Designing a minibinder for a LexA family protein

The target is a LexA family protein from Pseudomonadota: MPLISWVQAGQWAEISKNFDECDAEDWIPCPAGHSKDTFCLRVRGQSMFNPNGAPSFNEGEIIFVDPDRGADHRSCVIVRLDDEREATFKQLIIEGDKKLLHPLNPSWPEQWIYINGNATIMGTVIGKWVPV

Starting binder: GKKEEFEFYFGDGELEKVKEAIEEVKEEAKEEGIDIKVEFLIELKDESSAEIVRKKFKDIDGVTVEFFKGKDDDEYYAKVIVEAKPKQ

The predicted pose of the binder on its target:
């Protein structure tokens, strides 16, 4: 699986069509089922650090993102908001017909982002590599 | 030898996929000649789902099952732990 940048993740639908091996920072093996377009990101920042439970994502951990896995209530997703080049990392919350983005970190300044046609989900986080 | 550790996420309607993933982990450990540990974190809809998980995975070699409650009273999780070695 290619380890890419957050900018590349925001453009992955186009970039993956002509992706060279040398365009990735690294290539990470994935030991579990995934789609052919699955990619990796290195977690940055603390918005998805969950001190009170699981899952939790520390800065520097490697996450596996599957663009073909459907996102459901409580899925952790890679999403690009309108006017942004880079993708971001949040939990998807579905309440009836409403969709919201939520950081797992209860101390994060912005707790809720309403999705109303202003976001593109780039993929679902299916797992992580835990550095030893 | 080198050891790789992973965590993967599933719902309780996906237990057959977890079973398939266990076999993939064992094959990868054999092919790469390394120890692989994977924790499958399964969100359970209710406490009754825990027995279904226990029965499905209790007799699989190299697999351990643990259960825990999340922060909220209605959050239940199963952790299916696979420790795969190249000679298994």
């Amino acid at each position: 699986m290619p380890l890419i940048s957050w900018v590349q993740a925001g453009q992955w639908a186009e970039i993956s069509k002509n992706f060279d091996e040398c365009d990735a920072e690294d290539w990470i093996p994935c030991p579990a089922g995934h789609s052919k377009d699955t990619f990796c990101l290195r977690v940055r920042g603390q918005s998805m650090f969950n001190p009170n439970g699981a899952p939790s994502f520390n800065e520097g951990e490697i996450i596996f993102v599957d663009p073909d896995r459907g996102a459901d209530h409580r899925s952790c997703v890679i999403v690009r908001l309108d006017d942004e080049r880079e993708a971001t990392f949040k939990q998807l919350i579905i309440e009836g017909d409403k969709k919201l983005l939520h950081p797992l970190n209860p101390s994060w300044p912005e707790q809720w982002i309403y999705i109303n046609g202003n976001a593109t989900i780039m993929g679902t986080v299916i797992g992580k590599w835990v550095p030893v | 030898g080198k050891k790789e550790e992973f965590e993967f996420y599933f719902g309780d309607g996906e237990l057959e996929k977890v079973k398939e993933a266990i076999e993939e982990v064992k094959e990868e450990a054999k092919e790469e000649g390394i120890d692989i540990k994977v924790e499958f974190l399964i969100e359970l809809k209710d406490e009754s789902s825990a027995e279904i998980v226990r029965k499905k995975f209790k007799d699989i070699d190299g697999v351990t099952v643990e259960f825990f409650k999340g922060k909220d009273d209605d959050e239940y999780y199963a952790k299916v732990i696979v420790e795969a070695k190249p000679k298994q």

All structures and outcomes here are computed predictions, and none has been checked by experiment.

1. The first mutant combines E4Q and Y9D, both in the binder's first strand. Glu4 hydrogen-bonds to target Trp129, while Tyr9 lies against target Pro55, Phe57, Val125, Ile126 and Gly127 and pairs backbones with Ile126. The mutations are predicted to weaken binding sharply, and the starting design remains the running best. No reliable pose emerges. A small, charged aspartate probably suits Tyr9's nonpolar surroundings poorly, though the two effects cannot be separated.

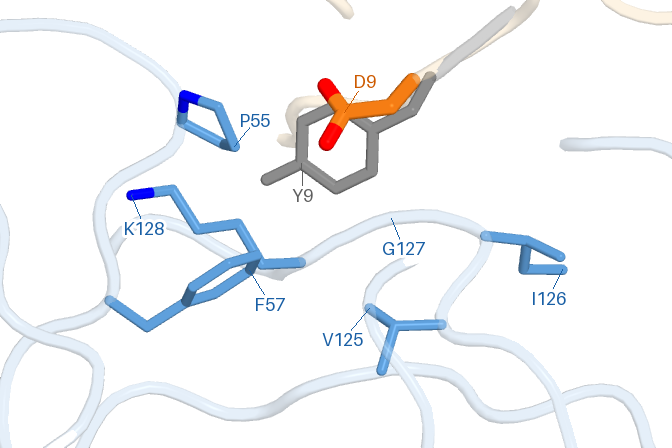
Y9D near target Pro55, Phe57 and Ile126, with the old side chain gray, the new one orange and target residues blue. Here and below, any dashes link polar atoms that lie close in one sampled model; some don't hold up in repeat predictions, and the text doesn't count them.

2. Next come K3R and A21I. Binder Lys3 grazes target Val132, and Ala21, in the first helix, grazes target Pro31 and Ala32. Grafting these onto the running best leaves its predicted grip about the same, so neither is kept. Arg3 stays peripheral and Ile21 settles against Ala32. Binder Asp72 and Asp74 gain salt bridges to target Arg74, but binder Glu24 loses its hydrogen bond to target Gly33, so gains and losses may cancel.

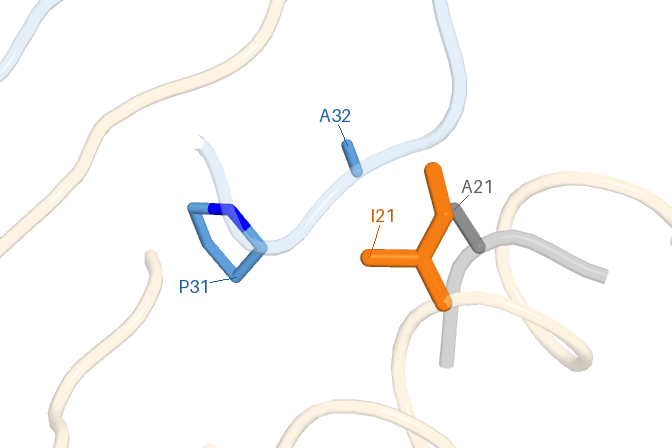
A21I beside target Pro31 and Ala32.

3. F6I and E7R alter neighbors in the first strand. Binder Phe6 rests on target Pro31, Phe64 and Trp129, and Glu7 lies against target Lys128, pairing with its backbone. The modelled interaction is severely undermined, and the mutant is dropped. Its placement is uncertain. Isoleucine may fill the aromatic site poorly, and arginine may repel Lys128.

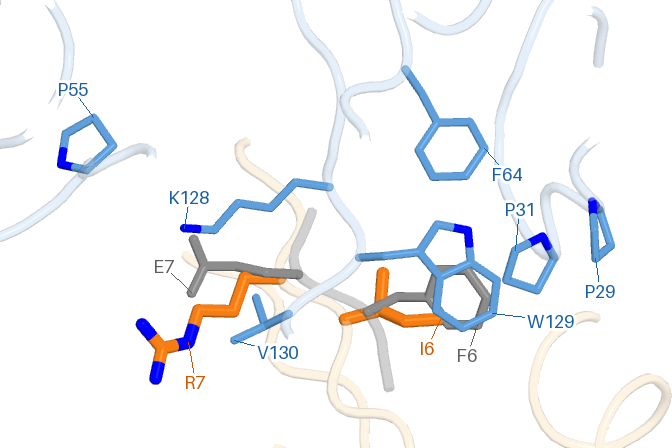
F6I and E7R near target Pro31, Phe64, Lys128 and Trp129.

4. This mutant carries E28Y and Y76W. Glu28, in the binder's first helix, touches target Pro31, while Tyr76, in the fourth strand, has no lasting target contact. The pair seems not to matter for predicted binding and is left behind. Tyr28 covers target Pro29 as well as Pro31, and Trp76 remains uninvolved. Rings generally stack well on proline, but here the extra contact brings no net benefit.

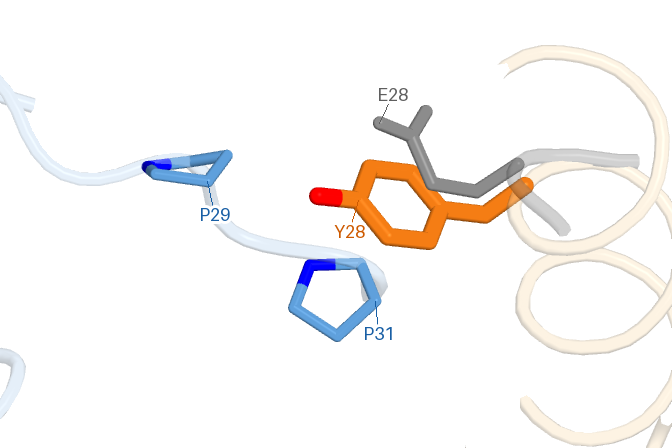
E28Y beside target Pro29 and Pro31.

5. Now E4Q is paired with F8T. Binder Glu4 hydrogen-bonds to target Trp129, and Phe8, in the first strand, nestles among target Cys30, Pro31, Ala32, Phe64 and Gly127. With both in place, the modelled binder appears to fall far short of the running best, which stands. Gln4 touches Trp129 without the hydrogen bond, and Thr8 only bonds to the backbone of target Ile126. Vacating the hydrophobic pocket is a plausible cost.

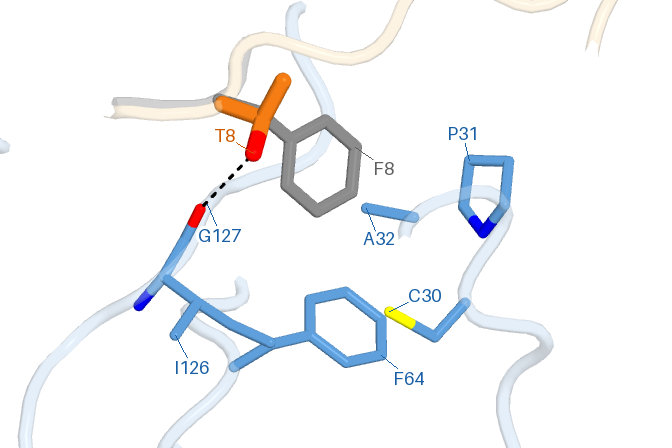
F8T near target Cys30, Pro31, Ala32, Phe64 and Ile126.

6. The mutations are F6E and E43R. Binder Phe6 contacts target Pro31, Phe64 and Trp129, and Glu43, in the second strand, forms a salt bridge with target Arg74. Carrying both, the binder is predicted to bind far worse than the running best and is discarded. The model finds no convincing arrangement. Either change could be responsible, since one puts charge on a nonpolar patch and the other turns attraction into repulsion.

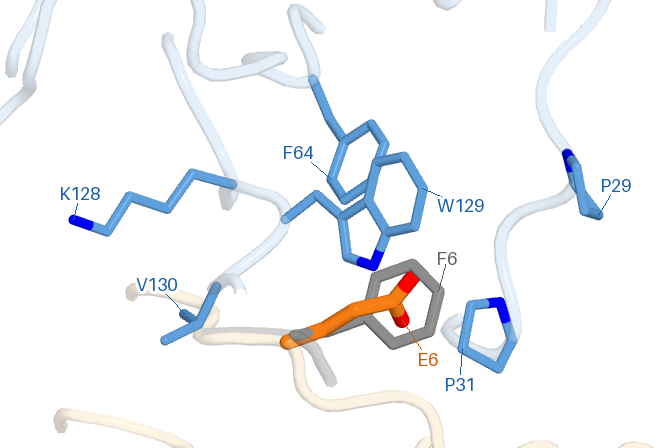
F6E near target Pro31, Phe64 and Trp129.

7. G11R and G70N add side chains to the binder's first and third strands, where neither glycine has a persistent target contact. The pair strengthens predicted binding, and this mutant becomes the running best. Arg11 hydrogen-bonds to target Ser75 and the backbone of target His73, despite the nearby positive charge of target Arg74. Asn70 rests on target Ala54 and bonds to its backbone. In the adjoining binder loop, Asp72 engages target Asn50 and Asn52, and Asp73 forms a salt bridge with Arg74. This wider polar network probably explains the joint gain.

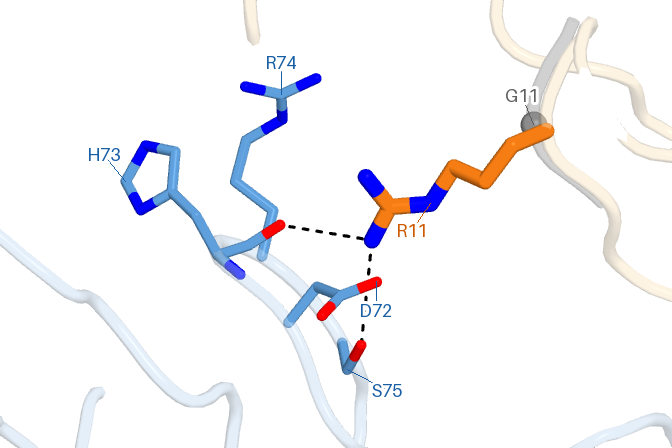
G11R near target His73, Arg74 and Ser75.

8. K71H, D72Q and D73Q rework that loop. Binder Lys71 brushes target Asn52, Asp72 hydrogen-bonds to target Asn50 and Asn52, and Asp73 pairs with target Arg74. Grafting them onto the running best leaves its computed grip essentially unchanged, and they are not retained. His71 takes over the backbone bond to Asn52, Gln72 scarcely reaches the target, and Gln73 disengages. The loop apparently has interchangeable ways to hold on.

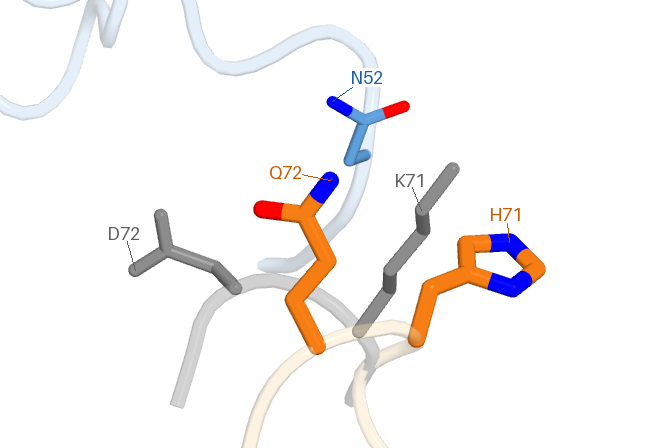
D72Q and K71H near target Asn52, with the old binder overlaid on the new pose.

9. E7M, F8Y and R11F all lie in the first strand. Binder Glu7 pairs with target Lys128, Phe8 fills the pocket by target Phe64, and Arg11 bonds to target His73 and Ser75. The predicted interaction is badly undermined, so the running best stays. Met7 now contacts target Pro31, Phe64 and Trp129, Tyr8 takes over the pairing with Lys128, and Phe11 loses touch. The strand seems to have slipped by one residue, displacing its anchors.

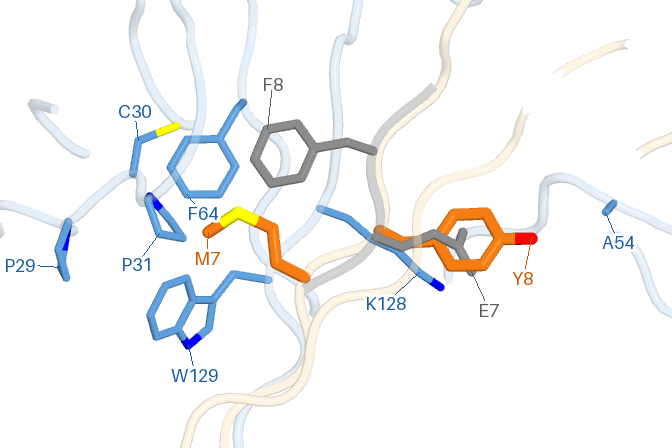
F8Y and E7M near target Pro31, Phe64, Lys128 and Trp129.

10. Here F6N accompanies D72Q. Binder Phe6 sits on target Pro31, Phe64 and Trp129, and Asp72 bonds to target Asn50 and Asn52. The combination seems to hurt predicted binding and is set aside. Asn6 no longer reaches Phe64, while Gln72 keeps the backbone bond to Asn52 but loses the hydrogen bond to Asn50. Since mutant 8 tolerated D72Q, the missing ring is the likelier cause.

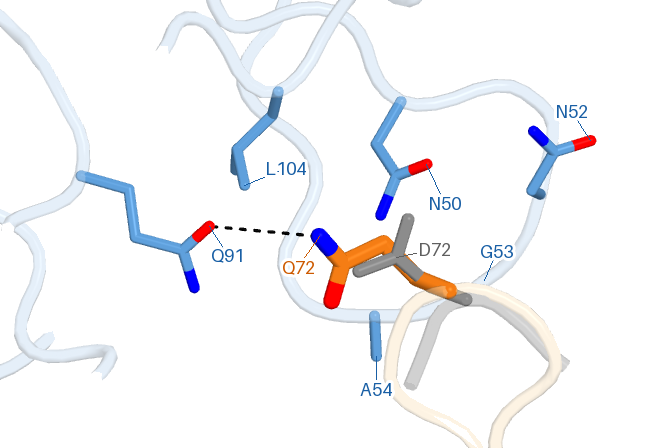
D72Q near target Asn50 and Asn52.

11. F8W and Y9R change adjacent rings. Binder Phe8 occupies the pocket by target Phe64, and Tyr9 spans target Pro55, Phe57 and Val125 through Gly127. With these mutations, the modelled binder appears to underperform the running best by a wide margin and is not kept. Trp8 preserves the pocket contacts, whereas Arg9 retains only Pro55 and the backbone bond to Ile126. Binder Arg11 also shifts toward the like-charged target Arg69. Lost packing at position 9 may matter most, though tryptophan could crowd the pocket.

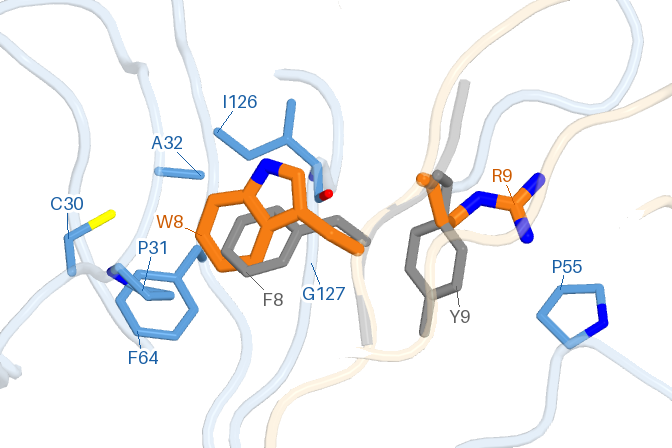
F8W and Y9R near target Pro31, Pro55, Phe64 and Ile126.

12. This mutant combines E28F, D72N and E75V. Binder Glu28 touches target Pro31, Asp72 bonds to target Asn50 and Asn52, and Glu75, in the fourth strand, only skims target Arg74. Carrying all three, the binder is predicted to bind better and becomes the running best. Phe28 covers target Pro29, Cys30 and Pro31, with binder Ile36 joining it on Pro31. Asn72 holds Asn52 alone, and Val75 leans on Arg74. Added nonpolar contact may help, but Tyr28 brought no gain in mutant 4, so the ring cannot take sole credit.

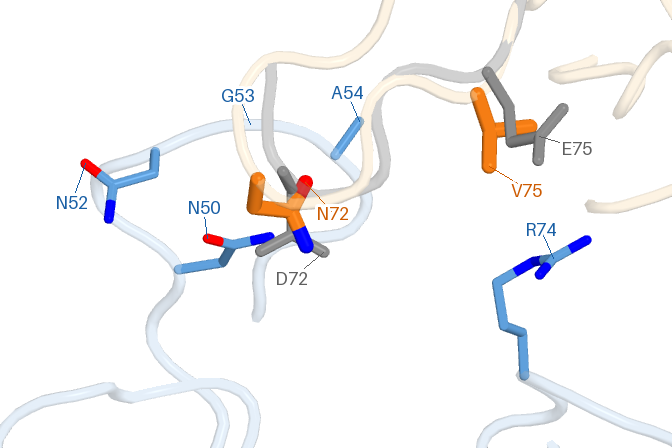
D72N and E75V near target Asn50, Asn52 and Arg74.

13. Next are F8Y and E43W. Binder Phe8 sits in its hydrophobic pocket, and Glu43 forms a salt bridge with target Arg74. The mutations weaken predicted binding and are not carried forward. Tyr8 hydrogen-bonds to the backbone of target Ala32 but leaves target Cys30 and Phe64. Trp43 lies against Arg74 with no charge to offer. Poorer pocket filling and the lost salt bridge could both contribute.

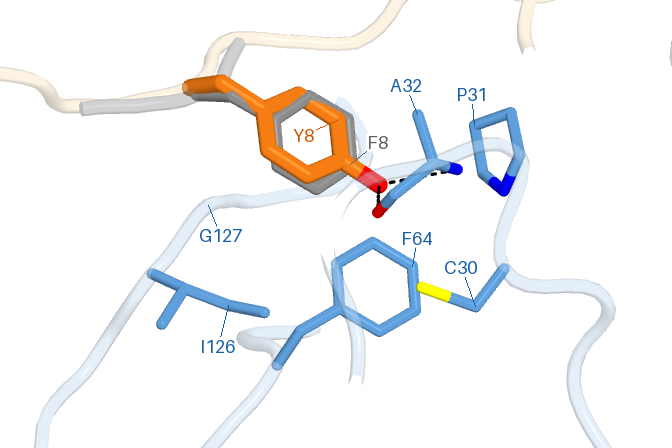
F8Y near target Cys30, Ala32 and Phe64.

14. G1H and E4L lie at the binder's amino terminus. Gly1 has no regular target partner, while Glu4 touches and hydrogen-bonds to target Trp129. Grafting them onto the running best loosens its predicted grip, so both are dropped. His1 remains free, and Leu4 touches Trp129 but cannot hydrogen-bond through its side chain. That lost bond is the likeliest explanation.

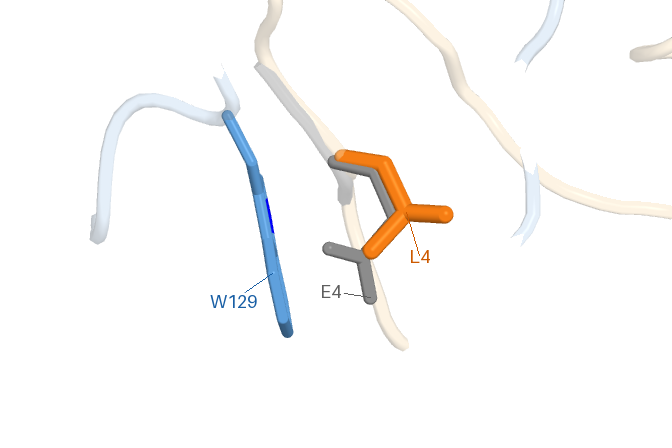
E4L beside target Trp129.

15. E5R comes with V53A. Glu5, in the binder's first strand, pairs backbones with target Val130 and touches target Val132. Val53, in the second helix, has no stable target contact. The modelled interaction is largely undisturbed, and the running best stands. Arg5 loses Val132 but keeps the backbone bond, which needs no particular side chain, and Ala53 stays clear of the target.

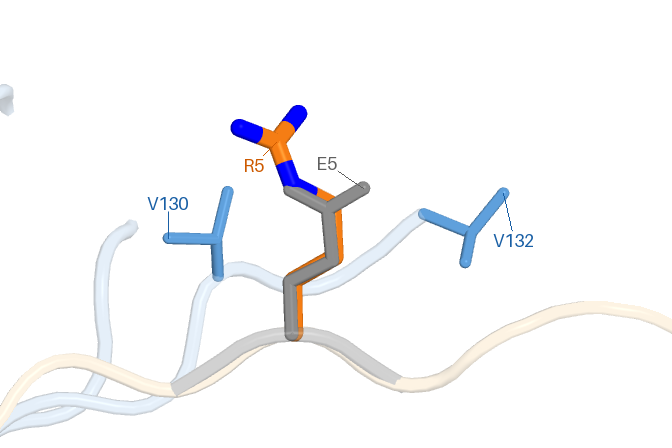
E5R near target Val130 and Val132.

16. E5R is now combined with K55E. Binder Glu5 contacts target Val130 and Val132, while Lys55, in the second helix, makes no sustained target contact. These mutations seem not to matter for predicted binding and are not adopted. Arg5 again keeps only the backbone bond, and Glu55 stays unengaged. Position 5 apparently tolerates either charge.

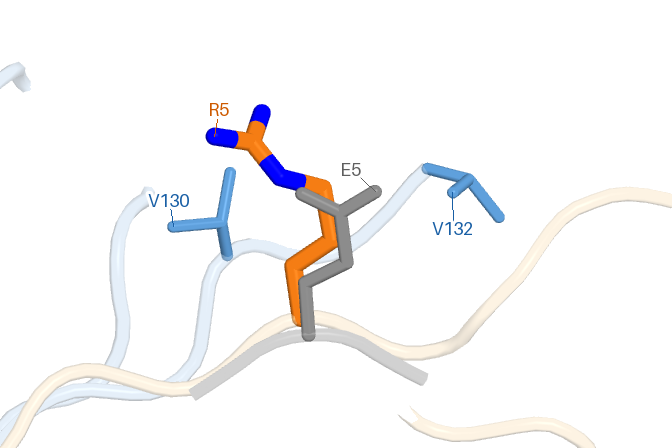
E5R alongside target Val130 and Val132.

17. The mutations are F8Q, E14D and F68V. Binder Phe8 fills the pocket, the loop residue Glu14 forms a salt bridge with target Arg69, and Phe68, in the third strand, rests on target Ala54. With all three in place, the modelled binder appears to underperform the running best and is set aside. Gln8 trades its packing for a bond to the backbone of target Gly33, Asp14 loses Arg69, and Val68 hardly reaches Ala54. Each smaller side chain gives something up, so the cost may be shared.

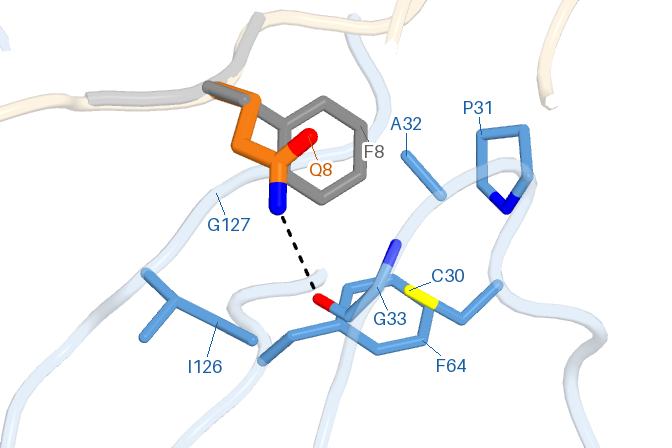
F8Q near target Pro31, Gly33 and Phe64.

18. F8Y is paired with Y9R. Binder Phe8 contacts the pocket around target Pro31 and Phe64, and Tyr9 covers target Pro55 and Phe57 while pairing with target Ile126. Carrying these, the binder is predicted to bind far worse, and the running best stays. Tyr8 touches only Ile126, and Arg9 abandons the strand pairing for a backbone bond to target Arg69. Disturbing both anchors probably unseats this end of the strand.

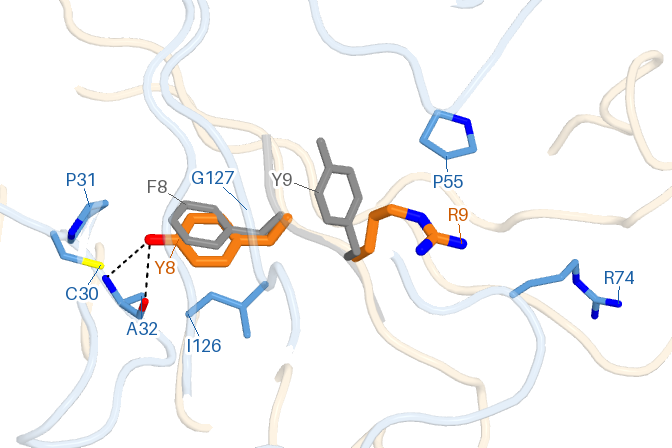
Y9R and F8Y near target Pro31, Pro55 and Ile126.

19. This mutant carries E24L and I36W. Glu24, in the binder's first helix, hydrogen-bonds to the backbone of target Gly33, and Ile36, in the second strand, touches target Pro31. The pair weakens predicted binding and is not kept. Leu24 lies on Pro31 and target Ala32, Trp36 reaches target Pro29 and Pro31, and binder Arg11 loses its bond to target Ser75. The added bulk may crowd the site, but the contacts give no clear explanation.

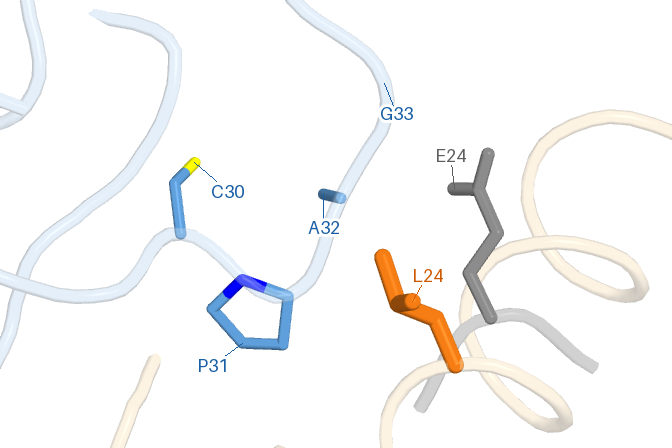
E24L near target Pro31, Ala32 and Gly33.

The overall best is mutant 12, which carries G11R, E28F, G70N, D72N and E75V and is predicted to bind far better than the starting design: GKKEEFEFYFRDGELEKVKEAIEEVKEFAKEEGIDIKVEFLIELKDESSAEIVRKKFKDIDGVTVEFFKNKNDDVYYAKVIVEAKPKQ

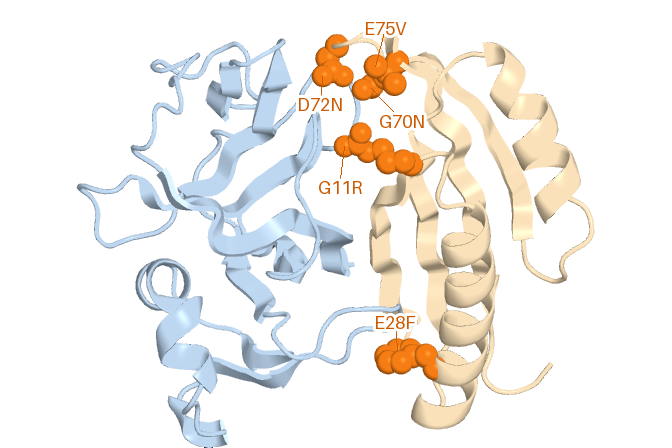
The final complex, with the target pale blue, the binder pale orange and side chains that differ from the start as orange spheres.

The predictions favor a binder strand that pairs with target Ile126, Lys128 and Val130 through positions 9, 7 and 5. Three binder rings anchor it: Phe6 against target Pro31, Phe64 and Trp129, Phe8 in the pocket by target Cys30, Ala32 and Phe64, and Tyr9 over target Pro55, Phe57 and Val125. Every mutant that replaces one of these fares worse in the models, even with another aromatic at position 8, although each also carries other mutations.

Around this core, the predictions favor hydrogen bonds from binder Glu4, Arg11, Glu24 and Asn70 to target Trp129, Ser75, Gly33 and Ala54, respectively. The best design also sets binder Glu14 and Glu43 opposite target Arg69 and Arg74, and nonpolar Phe28 and Ile36 on target Pro31. Binder position 5 and the loop at 71 to 73 appear more forgiving. The models argue against small or charged replacements for the three rings, and against trading the surrounding polar contacts for hydrophobic bulk.